User: The target is the bacterial ferric uptake regulation protein: MARHGLKATRQRTLIFETFYAAGGHLSAEELLERVRLEDPKISQATVYRTLRLLTECGLAEARNFGDGQTRYEIASDEHHDHLICTECGRIEEFEDPEIEALQEKVARAHGFEMTYHKMELYGVCPECRSK

The starting minibinder is: GPKVRMTIDLTLRPDGADVDVEIEELDPDNPLTEREKKFLRLEVRQLRRVANRPIVLAELRAHPEEWAEALRRAGESGDFIAIAMVIVNMPDNR

Where do they meet?

Reply: Binder helix 4 lies against target R12, T13, F16, E17, Y20, C57 and L59. Binder helix 1 reaches target Y20 and the loops at G58–L59 and A75–E78. Every structure and outcome here is predicted by computation, with no binding measured. Each variant is compared with the template, the best design so far.

User: Is I87L an upgrade over the starting design?

Reply: No, it's a predicted downgrade. I87, in helix 4, packs against target C57, whereas the leucine variant has no reliable docked position. Both residues are hydrophobic, so side-chain shape may matter here.

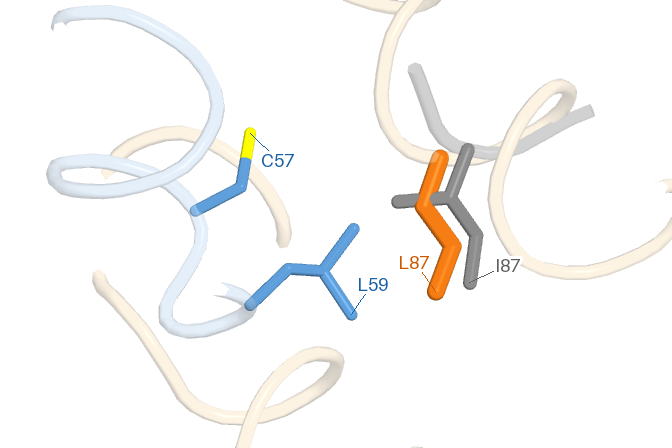
I87L near target C57 and L59, with the old side chain gray, the new one orange and target residues blue. In every panel, a dashed line is a polar contact in that particular model; the text counts only contacts that most of the models share.

User: Is I87K likely to hurt the interaction?

Reply: Yes, it likely hurts it badly. The contact with target C57 again gives way to an uncertain placement. Lysine plausibly brings a charge into a nonpolar spot where shedding water is costly.

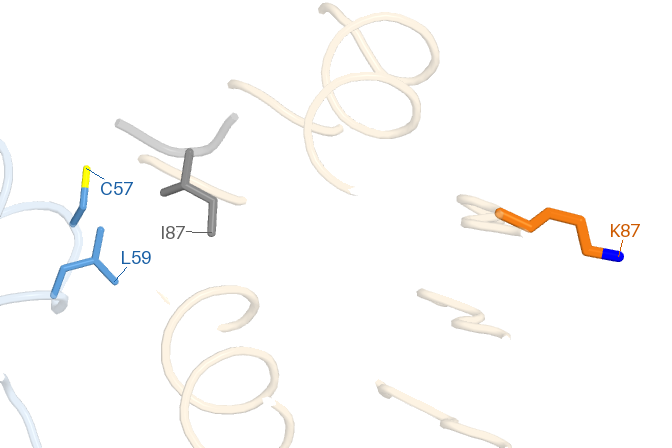
I87K overlaid on the template's pose, near target C57 and L59.

User: If V50L were the only difference, would binding remain the same?

Reply: Yes, it is predicted to stay about level. In helix 1, valine touches target C57, G58 and L59; leucine keeps C57 and L59. Nearby contacts shuffle, suggesting room for either hydrophobic residue. V50 stays.

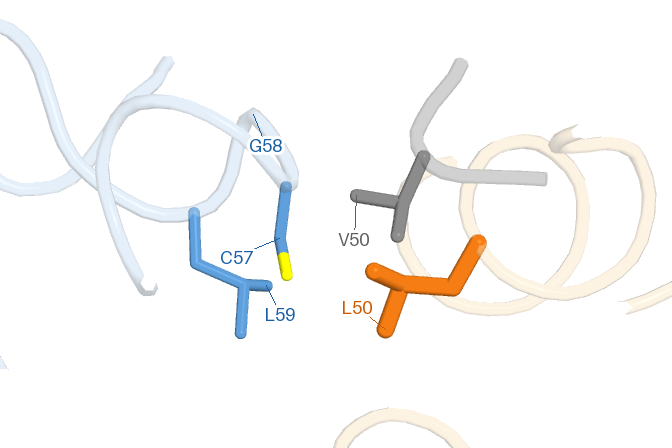
V50L beside target C57, G58 and L59.

User: Is R53T an upgrade?

Reply: Yes, it's a predicted upgrade, and it enters the template. Binder R53, in the loop after helix 1, hydrogen-bonds to the target E56 backbone and touches C57 and G58. Threonine keeps only C57. Lost contacts don't explain a gain, though a long, charged side chain may be costly to hold here.

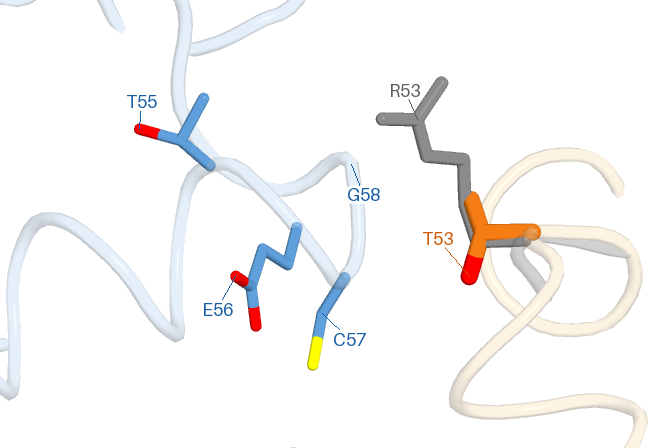
R53T beside target T55, E56, C57 and G58.

User: Is P91V likely to hurt?

Reply: No, it should help greatly, and it joins the template. Proline, late in helix 4, only grazes target L53. Valine packs against target C57, while binder D92 gains contact with target L53. Replacing proline also restores a backbone NH, which may steady the helix.

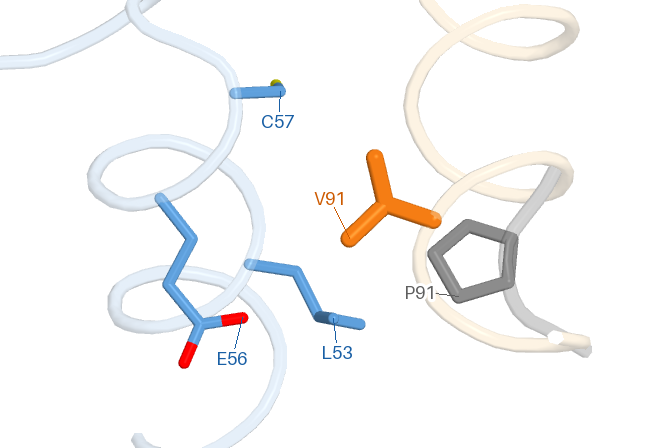
P91V near target L53, E56 and C57, with the old binder overlaid on the new pose.

User: Would binding remain the same with M90H+N93D+R94F?

Reply: No, it is predicted to fall sharply. At the end of helix 4, H90 picks up target M1, and position 93 trades faint contact with target A2 and R3 for H4. In the tail, F94 loses arginine's slight touch on target E56. Lost charge attraction may contribute, but these marginal contacts explain little, and no single mutation can be blamed.

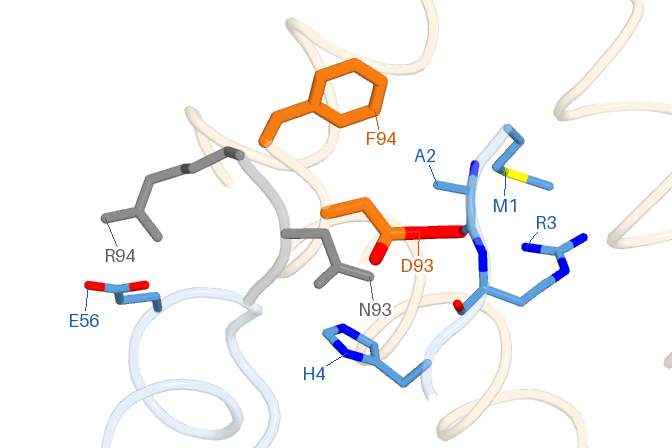
N93D and R94F with target M1, A2, R3, H4 and E56.

User: Is F80Y an upgrade?

Reply: No, it's a sideways move in the prediction. F80, in helix 4, packs against target Y20 and L59. Tyrosine keeps Y20, while binder Q46 picks up target L59. Either ring seems adequate, and F80 stays.

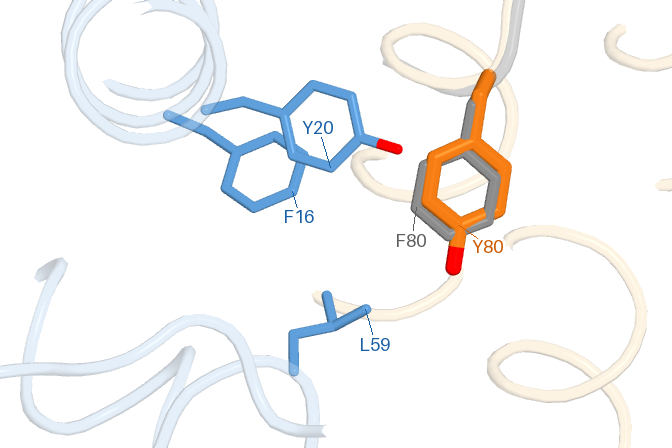
F80Y among target F16, Y20 and L59.

User: Is I87E likely to hurt?

Reply: Yes, it likely does serious harm. Isoleucine's packing on target C57 gives way to no dependable binding arrangement. Both charges fare worse than leucine, suggesting that this position needs a nonpolar side chain.

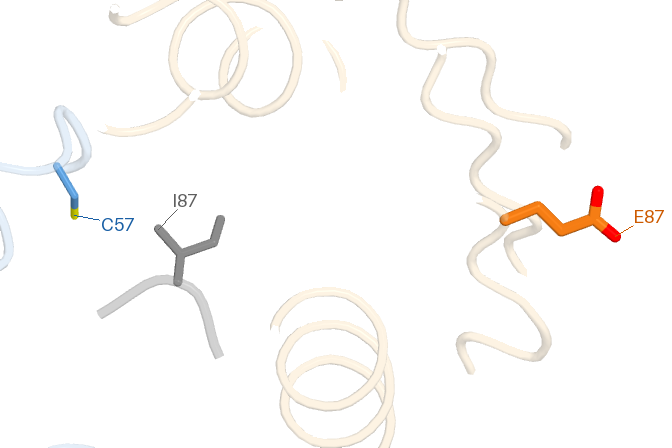
I87E overlaid on the template's pose, beside target C57.

User: With A70E+F80L+I87V, would binding remain the same?

Reply: No, it is expected to decrease. Position 70, in helix 3, makes no lasting target contact either way. V87 keeps target C57 and adds L59, but L80 loses the ring's contacts with target Y20 and L59. That loss is a plausible cause, though it isn't isolated.

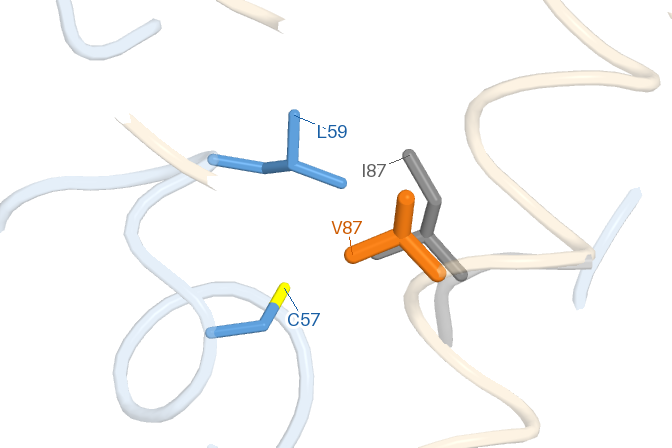
I87V beside target C57 and L59.

User: Is V86A an upgrade?

Reply: No, the prediction makes it a sideways move, so V86 stays. Neither side chain at this helix 4 position steadily touches the target. Elsewhere, binder R49 gains a salt bridge to target E61, while contacts with target G58 and C57 slip, to little net effect.

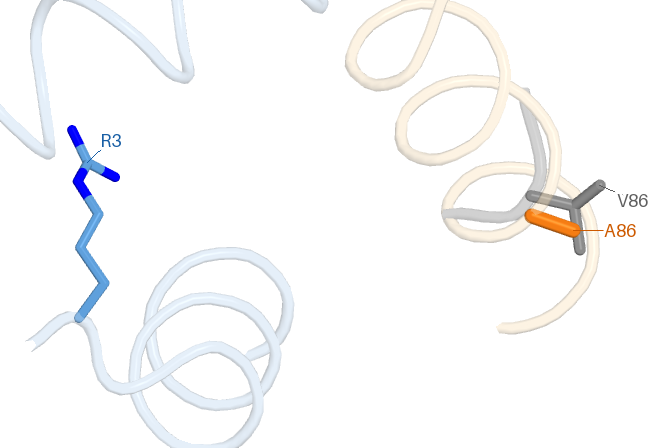
V86A with target R3.

User: Is F80K+I81K+N89E likely to hurt?

Reply: Yes, it likely hurts a great deal. All three sit in helix 4. K80 loses target Y20 and L59, K81 keeps F16 and Y20 but drops E17, and E89 loses asparagine's hydrogen bond to target R12. Lysines probably suit this aromatic patch poorly, but the mutations' effects can't be separated.

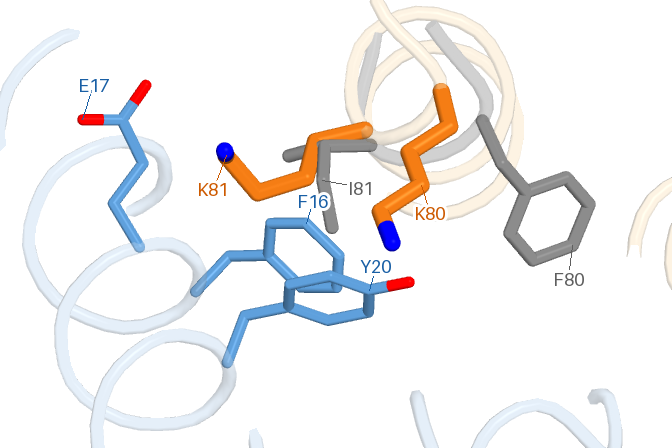
I81K and F80K near target F16, E17 and Y20, with the old binder overlaid on the new pose.

User: Would F39L+L42W+T53N leave binding the same?

Reply: No, it is predicted to increase, and all three enter the template. In helix 1, L42 touches only target E78, whereas tryptophan packs against Y20, I74, S76 and E78 and hydrogen-bonds to S76. Its broad ring seems suited to spanning them. L39 retains only a faint contact with target Y20. Binder N53 replaces threonine's now marginal contacts with packing on target C57 and a hydrogen bond to the E56 backbone. Binder Q46 also shifts its hydrogen bonding from target A75 to D77. The credit belongs to the set.

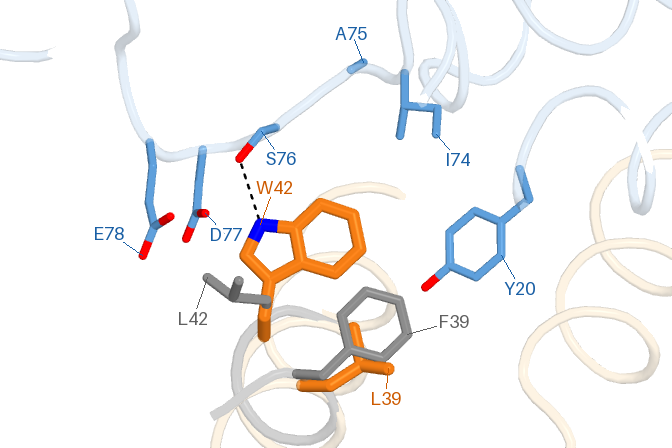
L42W and F39L near target Y20 and I74 through E78.

User: Is D79S an upgrade?

Reply: No, it's predicted to be a sideways move. Neither residue, in the loop before helix 4, holds a target contact, which probably explains the indifference. D79 stays.

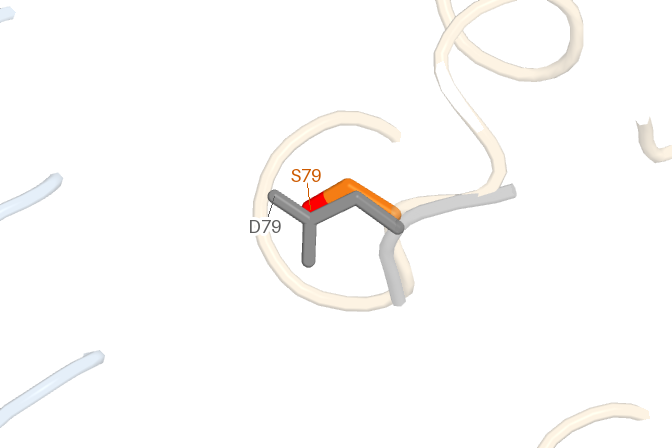
D79S, with no target residue close enough to draw.

User: Is A58E likely to hurt?

Reply: No, the predicted interaction stays about the same. Binder position 58, in helix 2, is off the interface as alanine or glutamate, so the charge presumably remains in water. Alanine is kept.

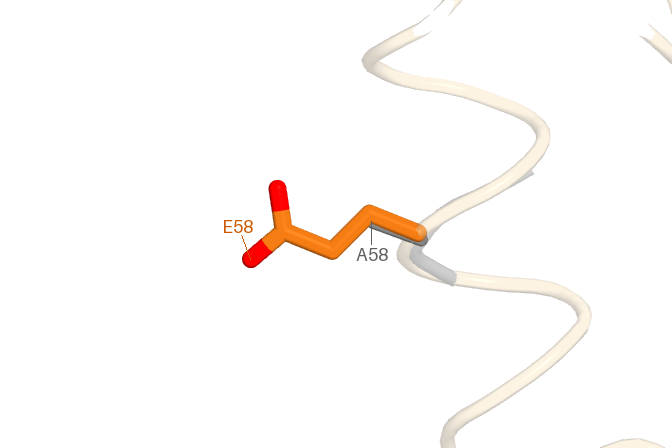
A58E, with no target residue within drawing range.

User: If D92Y were the only difference, would binding remain the same?

Reply: Yes, roughly, according to the prediction. D92, in helix 4, forms a salt bridge with target R12 and touches target L53. Tyrosine packs against both, so ring contact may make up for the lost charge pair. D92 stays.

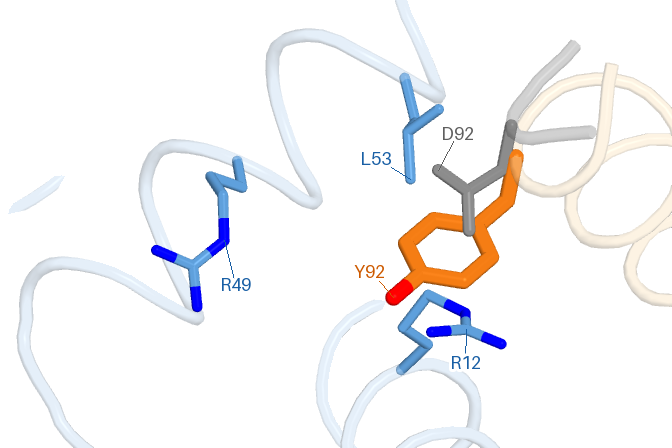
D92Y near target R12, R49 and L53.

User: Is N53F an upgrade?

Reply: No, it's another predicted sideways move, and asparagine stays. Phenylalanine gives up the hydrogen bond to the target E56 backbone and lies against E56, C57 and G58. This loop position evidently accepts bulk and can do without that bond.

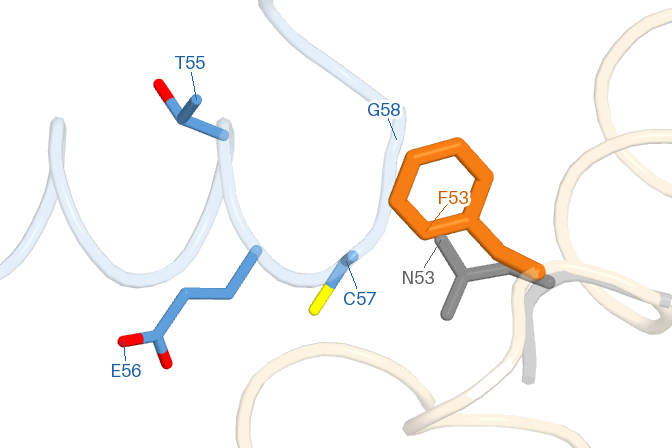
N53F beside target T55, E56, C57 and G58.

User: Is W42R+Q46L+D79S likely to hurt?

Reply: No, the modelled interaction is about the same, so the template stands. R42 replaces tryptophan's broad contacts with a salt bridge to target E78. L46 trades glutamine's hydrogen bonds to target D77 for packing on L59 and A75, and S79 remains off the interface. Helix 1 seems able to engage this region in different ways, though gains and losses may cancel.

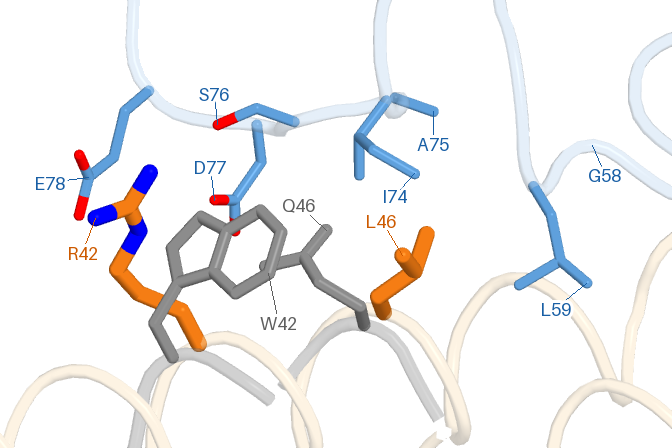
W42R and Q46L near target G58, L59 and I74 through E78.

User: Which design is best overall?

Reply: The one carrying F39L+L42W+R53N+P91V, with a confidently modelled interface and far better predicted binding than the start: GPKVRMTIDLTLRPDGADVDVEIEELDPDNPLTEREKKLLRWEVRQLRRVANNPIVLAELRAHPEEWAEALRRAGESGDFIAIAMVIVNMVDNR

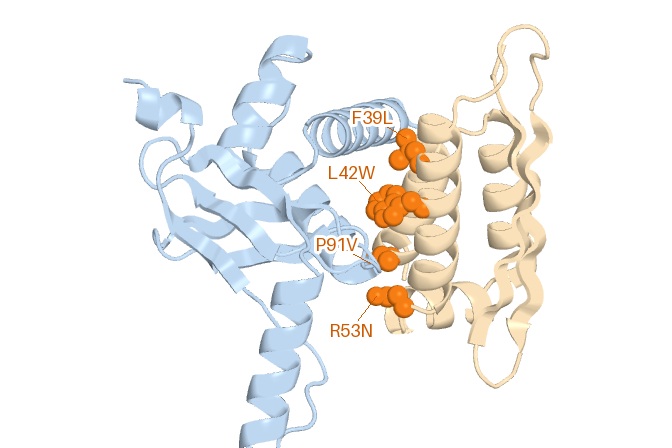
The final complex, with the target pale blue, the binder pale orange and side chains that differ from the start as orange spheres.

User: What does this target want from a binder?

Reply: The predictions favor a hydrophobic face on helix 4. Binder I87 and V91 meet target C57, an aromatic residue at 80 joins I81 against target F16 and Y20, and A84, M85 and V88 continue the packing toward target R12. That arginine takes a hydrogen bond from binder N89 and accepts aspartate or tyrosine at 92.

On helix 1, valine or leucine works at 50. The target's S76–E78 loop accepts binder W42 with Q46, or R42 with L46, while binder R45 and R49 also engage its acidic stretch. At binder position 53, threonine is favored over arginine, and asparagine and phenylalanine perform alike in the later template. Binder positions 58, 79 and 86 tolerate the changes tried.

The predictions argue against either charge or even leucine at 87, and against proline at 91. Losing the ring at 80, putting lysines on the aromatic patch and reworking the C-terminal residues also look risky, although that evidence comes only from combined mutations.